# Designing a minibinder against a Halopelagius DUF7344 protein

The target is a DUF7344 domain-containing protein from Halopelagius, possibly just one domain of it. The site is helical, with Leu71, Ser72, His75, Asn76 and His77 flanked by charged residues.

Target sequence: MAAKEGGNWFDGAFGDYFAVLGEEHRDAVVEILADEGSSVGLSELAERVAAETRGVSLDGLPASDVERVELSLHHNHLPKLDEAGVVAYASGEKHVAPTDDTEAADDLVGSDHPFSTV

Starting 70-residue binder: MRVELELIDADRNRDGDFELFLLVSRVVDGEREPRMVFYYNATTREGYLDYEDYDEEVYELARRIAEALL

Folding the sequences together gives this model.
């Protein structure tokens, strides 16, 4: 997975996407970043991911739910997405940026799905 | 001393190994110390406590709890 830049998308890049996509938090991150087109701070990203995965508005989110999502993003999901080249996670600055691969990954997330119709 | 543990997440890594991520807090004399994260690879049975003030007693307890969750 760390070697995605050394090959084209078929030389393992699709396998890297497949290994990290299909999980609700990682899929939400990819969708949000593809839509934003620019970097997002970890705290803001966690709020948006929590809202999407819980199916509620931001007003309905307990702070503890957001904190748990933030921890999961920081320690688990963003490192995996970064390793696959799907996002660029500046863990020290706690900012997440899209990469050249983010839009392609988002297309895979949305390729057969109700979110593109709603 | 008490140790509080909370499962943050469970997932697979790129090798397919099963991983647990635990939030660990020490409570000493009623005071909660800064939280730590314990990374546990349940496939390899290797653990890592991500905190500079490493405490082997806390590590061993976190490891035992992680194994009990399996």
């Amino acid at each position: 997975m760390a070697a995605k830049e050394g090959g084209n998308w078929f030389d393992g890049a699709f396998g890297d996407y497949f290994a990290v996509l299909g999980e609700e938090h990682r899929d939400a991150v990819v969708e949000i970043l593809a839509d934003e087109g620019s970097s997002v701070g970890l705290s803001e990203l966690a709020e948006r991911v929590a809202a999407e995965t819980r199916g509620v508005s931001l007003d309905g989110l307990p702070a503890s739910d957001v904190e748990r999502v933030e921890l999961s993003l920081h320690h688990n999901h963003l490192p995996k997405l970064d390793e696959a080249g799907v996002v660029a996670y500046a863990s020290g600055e706690k900012h997440v940026a899209p990469t050249d691969d983010t839009e392609a990954a988002d297309d895979l997330v949305g390729s057969d799905h109700p979110f593109s119709t709603v | 001393m008490r140790v509080e543990l909370e499962l943050i997440d469970a997932d697979r890594n790129r090798d397919g190994d099963f991983e647990l991520f635990l939030l660990v807090s020490r409570v000493v004399d009623g005071e909660r110390e800064p939280r730590m994260v314990f990374y546990y690879n349940a496939t390899t049975r290797e653990g890592y406590l991500d905190y500079e003030d490493y405490d082997e007693e806390v590590y061993e307890l976190a490891r035992r709890i992680a194994e009990a969750l399996l």

All structures and binding outcomes here are computed, and none is measured. Each mutant is built on the current lead, initially the starting binder, and compared with it. Edited residues always belong to the binder.

## The first strand and its neighbours

Q: What comes of changing isoleucine 8 to alanine and asparagine 13 to aspartate?

A: Predicted binding is far weaker, with no reliable pose. Ile8 packs against target Leu71 while its backbone hydrogen-bonds to target Arg68 and Ser72; Asn13 only grazes target Lys80. Alanine offers less nonpolar surface, a plausible but unisolated cause.

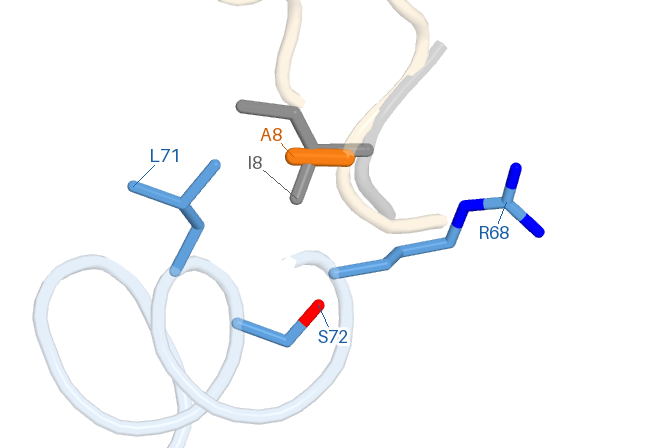
Isoleucine 8 to alanine beside target Arg68, Leu71 and Ser72, with the old side chain gray, the new orange and the target blue. Throughout, dashed lines are the polar contacts of just the one model drawn; the discussion ignores those that don't recur across predictions.

Q: What about glutamate 6 to arginine, aspartate 11 to histidine and phenylalanine 21 to leucine?

A: The mutant greatly underperforms in silico, and its placement is uncertain. Histidine lacks the charge Asp11 uses to bridge target Arg26 and Lys80. Leucine removes the ring resting on target Asn76, and Arg6 could repel target Arg68.

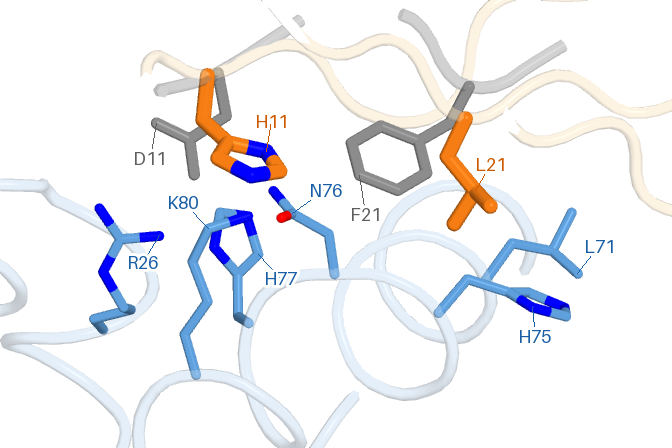
Aspartate 11 to histidine and phenylalanine 21 to leucine, overlaid on the earlier pose near target Arg26, Asn76 and Lys80.

Q: How do leucine 7 to lysine and arginine 14 to asparagine fare?

A: They are predicted to diminish binding sharply, leaving no trustworthy arrangement. Neutral asparagine cannot reproduce Arg14's salt bridge to target Glu83. Leu7 bonds to target Arg68 through its backbone, which lysine retains, though the added positive charge may be unwelcome.

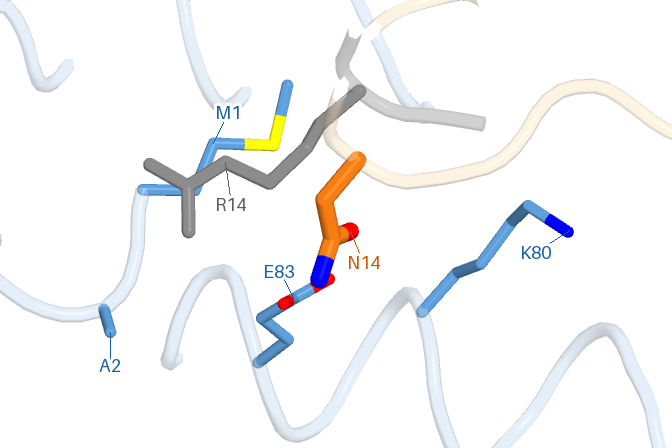
Arginine 14 to asparagine, overlaid on the earlier pose near target Lys80 and Glu83.

## The charged flanks and polar centre

Q: What follows from arginine 12 to glutamate, glutamate 19 to lysine and valine 37 to threonine?

A: This is a much poorer predicted binder, without a dependable pose. Arg12 only brushes target Lys80, but Glu19 forms a salt bridge with it, so lysine could turn attraction into repulsion. Threonine adds polarity where Val37 packs against target His75.

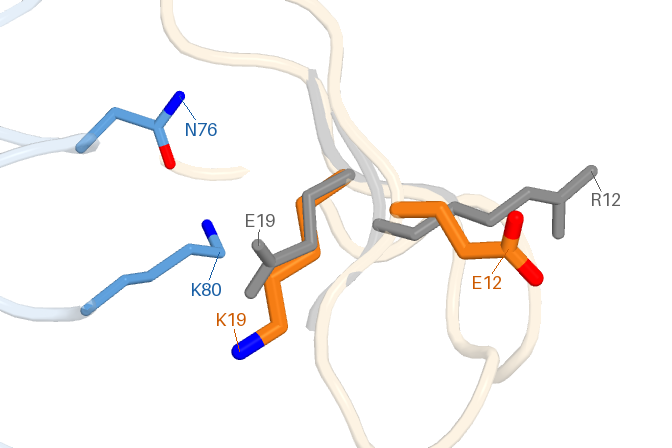
Glutamate 19 to lysine and arginine 12 to glutamate, overlaid on the earlier pose near target Asn76 and Lys80.

Q: And glutamate 19 to arginine with arginine 35 to asparagine?

A: Predicted binding is much weaker, and docking is unresolved. Both edits remove a charge partner, Glu19 for target Lys80 and Arg35 for target Glu67, so either could be responsible.

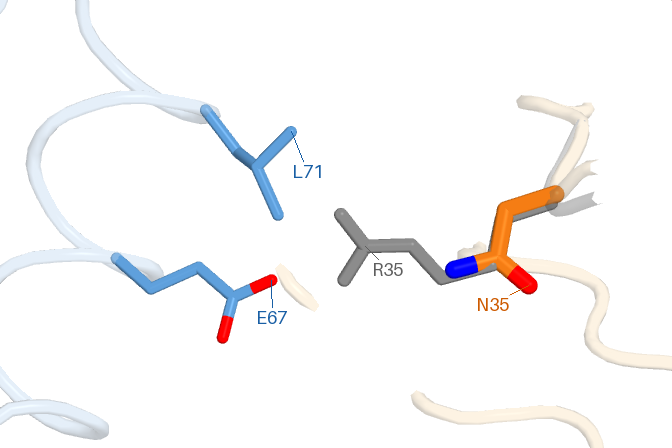
Arginine 35 to asparagine, overlaid on the earlier pose near target Glu67 and Leu71.

Q: What happens with glutamate 6 to glutamine, leucine 7 to methionine and arginine 12 to methionine?

A: The mutant underperforms badly in silico and finds no convincing position. Glu6 and Arg12 touch the target only lightly, and Leu7 bonds through its backbone, so the contacts leave this unexplained.

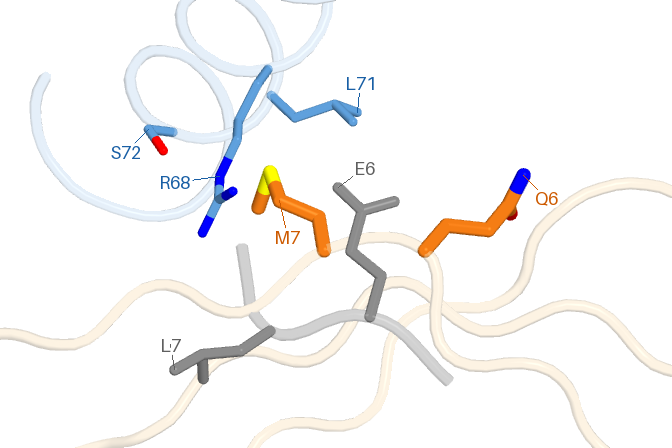
Leucine 7 to methionine and glutamate 6 to glutamine, overlaid on the earlier pose near target Arg68, Leu71 and Ser72.

Q: What is the effect of aspartate 9 to asparagine and asparagine 13 to glutamine?

A: The pair is predicted to diminish binding greatly, with the pose in doubt. Asp9 rests against target Ser72 and hydrogen-bonds to target Asn76 and His77. Asparagine swaps an acceptor oxygen for a donor group, possibly upsetting that network, though the edit at peripheral Asn13 may contribute.

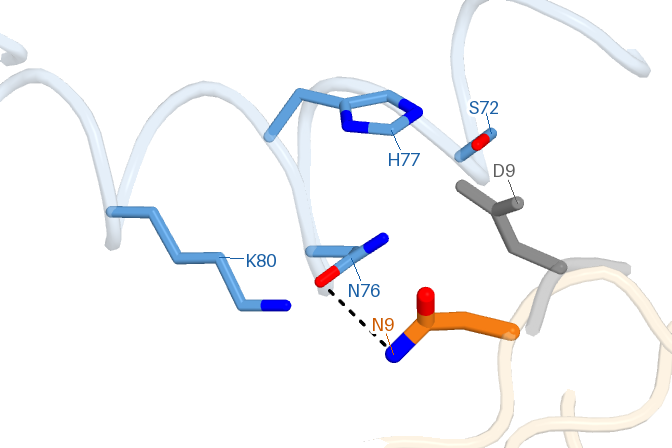
Aspartate 9 to asparagine among target Ser72, Asn76 and His77.

Q: How about arginine 14 to alanine and phenylalanine 21 to methionine?

A: A far poorer predicted binder results, with no credible docking. Alanine cannot pair with target Glu83, and flexible methionine may cover target Asn76 less well than a flat ring.

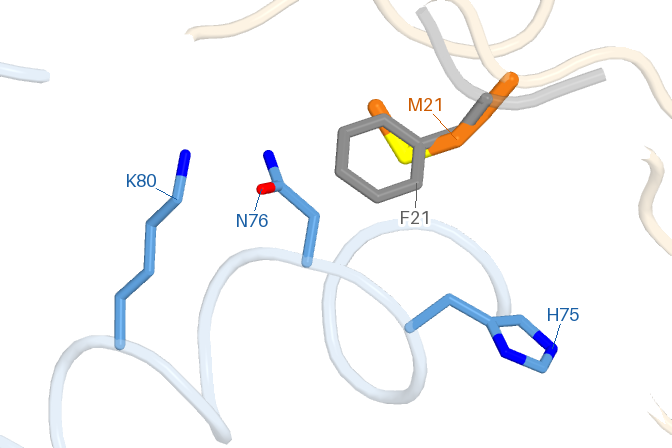
Phenylalanine 21 to methionine near target His75, Asn76 and Lys80.

## The sheet and its loops

Q: What do glutamate 33 to arginine and methionine 36 to arginine do?

A: The mutant outperforms the starting binder in silico and becomes the current lead. Neither position contacts the target steadily, before or after. Elsewhere, binder Glu6 gains a salt bridge to target Arg68, while binder Tyr39 loses its hydrogen bond and packing with target His75. The benefit may be indirect, perhaps reflecting added positive charge near an acidic target.

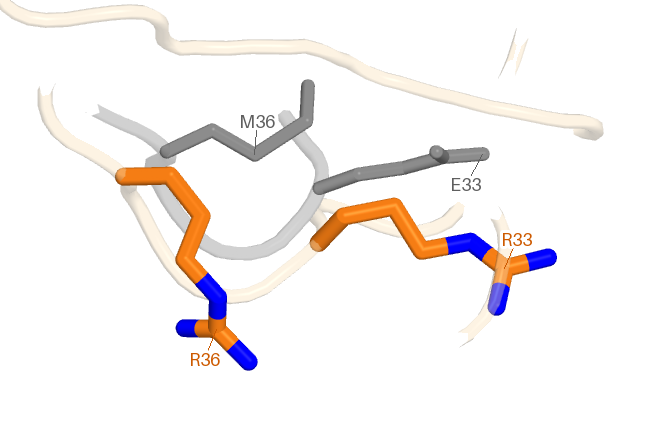
Glutamate 33 to arginine and methionine 36 to arginine, with no target residue close enough to draw.

Q: Where do aspartate 11 to glutamine and phenylalanine 21 to tyrosine take the design?

A: Predicted binding becomes far weaker, and the pose uncertain. Glutamine cannot form Asp11's salt bridges to target Arg26 and Lys80. Tyrosine adds a hydroxyl to a ring now packed against target His75 and Asn76, with unknown individual effect.

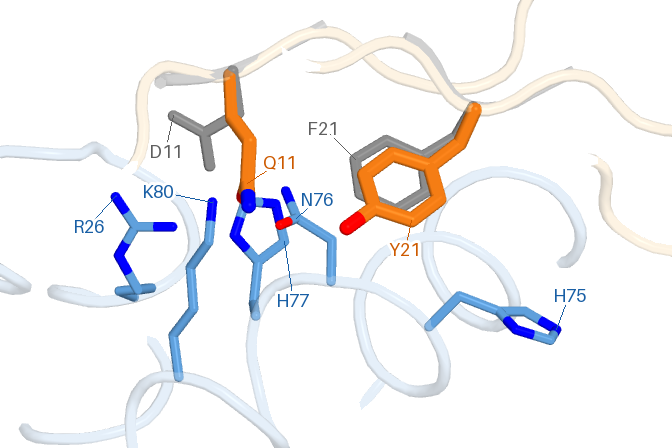
Aspartate 11 to glutamine and phenylalanine 21 to tyrosine, overlaid on the earlier pose near target Arg26, His75, Asn76 and Lys80.

Q: What results from arginine 14 to alanine and glutamate 19 to lysine?

A: The mutant underperforms heavily in silico. Arg14's salt bridge, now to target Asp16, gives way to a glancing touch on target Ala19, and position 19 loses target Lys80. Binder Asp11 also stops packing on target Asn76. Binder Tyr39 regains target His75, apparently too little to offset the lost charge pairs.

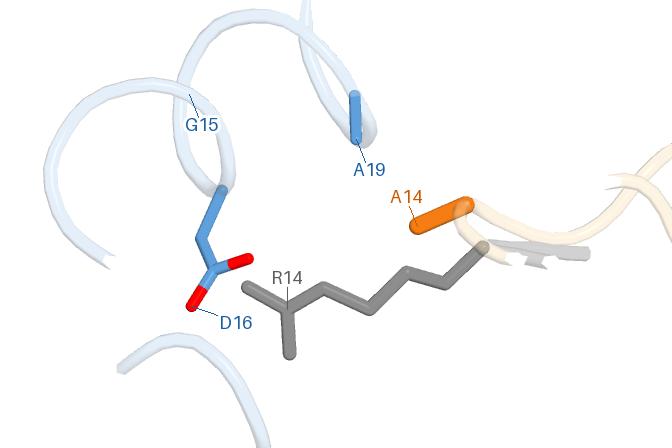
Arginine 14 to alanine near target Gly15, Asp16 and Ala19.

Q: What of arginine 12 to lysine, asparagine 13 to aspartate and leucine 23 to isoleucine?

A: These are predicted to diminish binding steeply, with no settled placement. Arg12's backbone bonds to target Lys80, Asn13 skims that residue, and Leu23 packs against target Leu71. Isoleucine's branching might disturb the packing, but the contacts offer no clear explanation.

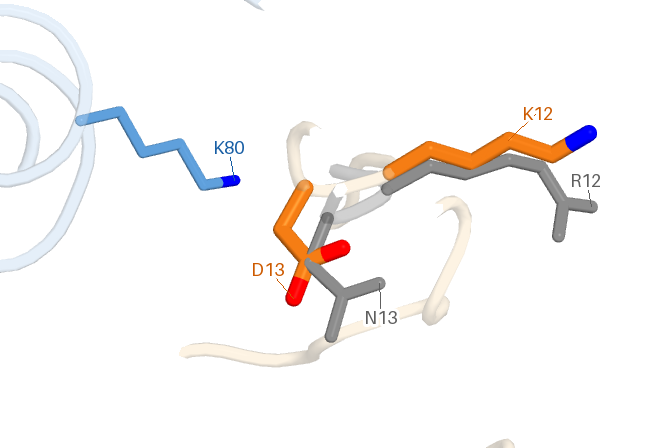
Asparagine 13 to aspartate and arginine 12 to lysine, overlaid on the earlier pose near target Lys80.

Q: How does the binder take asparagine 13 to tryptophan, arginine 14 to asparagine and glutamate 19 to tyrosine?

A: It becomes a much poorer predicted binder, lacking a reliable pose. The charges pairing with target Asp16 and Lys80 both disappear, and tryptophan may crowd the interface's edge.

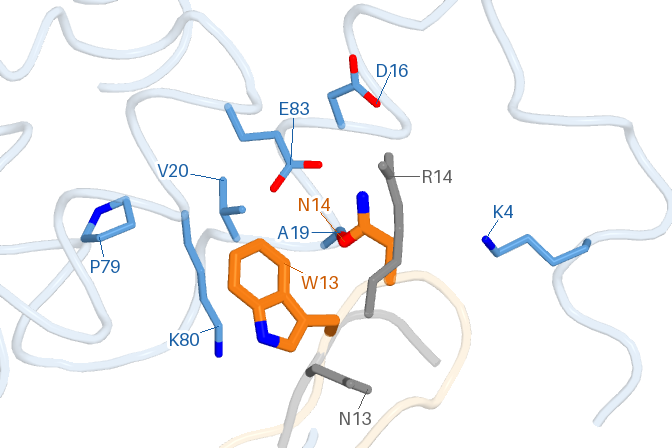
Arginine 14 to asparagine and asparagine 13 to tryptophan near target Asp16, Lys80 and Glu83.

## The packing face and its surroundings

Q: What happens with isoleucine 8 to leucine, phenylalanine 21 to tryptophan and tyrosine 48 to lysine?

A: The combination is predicted to boost binding, and it joins Arg33 and Arg36 in the current lead. Leu8 still packs against target Arg68 and Leu71 but loses the backbone bond to target Ser72. Trp21 covers target His75 and Asn76, perhaps more fully than phenylalanine, while position 48 makes no steady contact.

Binder Leu7 regains its backbone bond to target Arg68, and binder Val37 replaces Leu23 against target Leu71. Binder Asp9's packing on target Ser72 and binder Arg12's bond to target Lys80 go. No single edit can be credited.

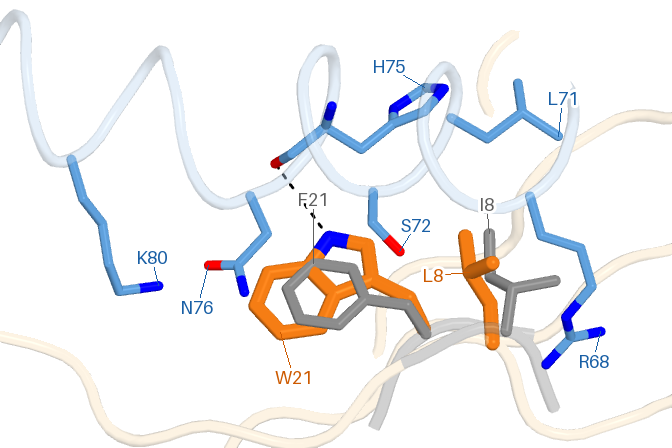
Isoleucine 8 to leucine and phenylalanine 21 to tryptophan beside target Arg68, Leu71, His75 and Asn76.

Q: What about glutamate 6 to asparagine and glutamate 19 to lysine?

A: Predicted binding is far weaker, with no dependable arrangement. The edits remove the acidic partners of target Arg68 and Lys80, which probably help anchor the sheet.

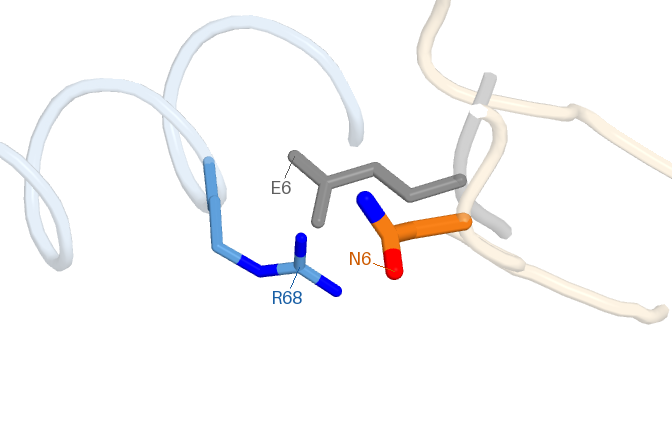
Glutamate 6 to asparagine beside target Arg68.

Q: How do serine 25 to tyrosine, phenylalanine 38 to alanine and threonine 43 to aspartate compare?

A: The mutant underperforms in silico. None of these positions holds a target contact in either design. Binder Arg12 recovers its backbone bond to target Lys80, but binder Val37 leaves target Leu71, suggesting an indirect shift in the sheet.

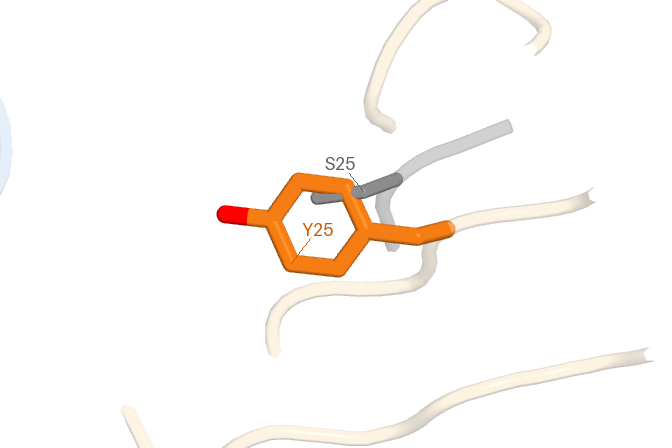
Serine 25 to tyrosine, with no target residue within drawing range.

Q: And alanine 10 to isoleucine, serine 25 to tyrosine and valine 58 to isoleucine?

A: This is a poorer predicted binder, again without steady contacts at the edited positions. Binder Arg12 bonds to target Lys80 and binder Arg35 replaces Val37 against target Leu71, while binder Asp9 loses its hydrogen bond to target His77. Tyr25 is shared with the previous mutant but never tested alone.

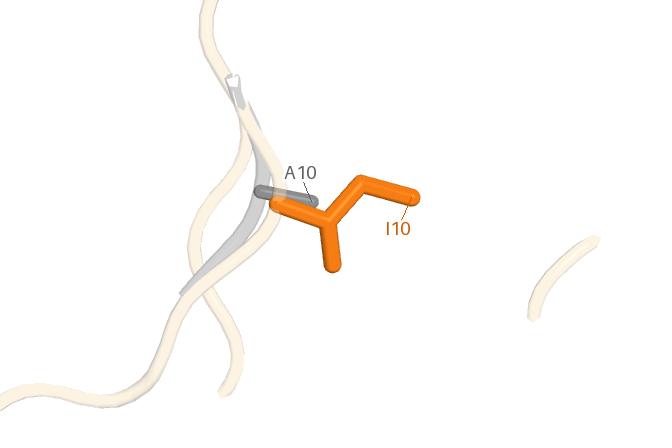
Alanine 10 to isoleucine, with no target residue near enough to show.

Q: What follows from arginine 14 to lysine and aspartate 50 to glutamine?

A: They are predicted to diminish binding. Despite its charge, Lys14 loses the bridge to target Asp16 and only skims target Ala19 and Glu83. Gln50 still packs against target His75 but lacks aspartate's hydrogen bond. Binder Trp21 and Val37 also lose packing on target His75 and Leu71, respectively.

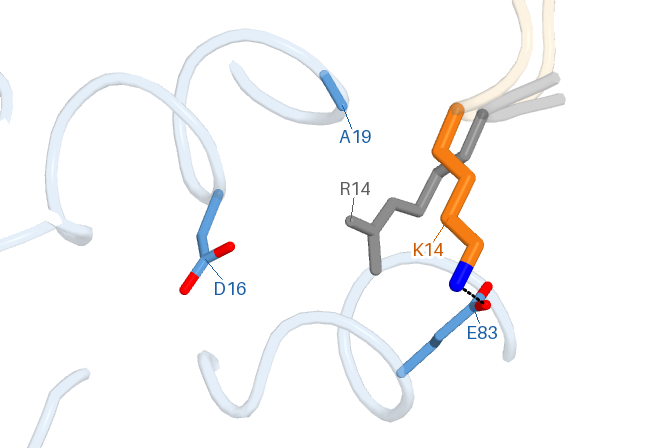
Arginine 14 to lysine near target Asp16, Ala19 and Glu83.

## What the target wants

The best design carries Leu8, Trp21, Arg33, Arg36 and Lys48. It is a far better predicted binder than the start, with a confidently modelled interface.

Final sequence: MRVELELLDADRNRDGDFELWLLVSRVVDGERRPRRVFYYNATTREGKLDYEDYDEEVYELARRIAEALL

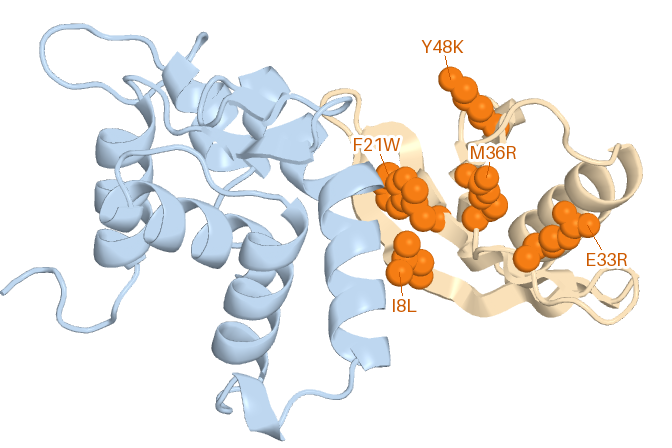
The final complex, with the target pale blue, the binder pale orange and side chains differing from the start as orange spheres.

Every mutant combines edits, so individual preferences are inferences. The predictions favor acidic binder residues facing the target's basic ones: Glu6 toward Arg68, Asp11 toward Arg26 and Lys80, and Glu19 toward Lys80. Binder Arg14 and Arg35 answer target Asp16 and Glu67.

At the centre, they favor binder Asp9 hydrogen-bonding to target Ser72, Asn76 and His77, and binder Asp50 to target His75. Packing comes from aliphatic side chains at binder positions 8 and 37 against target Leu71, and a large aromatic at 21 over target His75 and Asn76. Binder Leu7's backbone holds target Arg68.

The predictions argue against neutralizing or reversing the paired charges, shrinking positions 8 or 21, and assuming that similar side chains or edits away from the interface are harmless.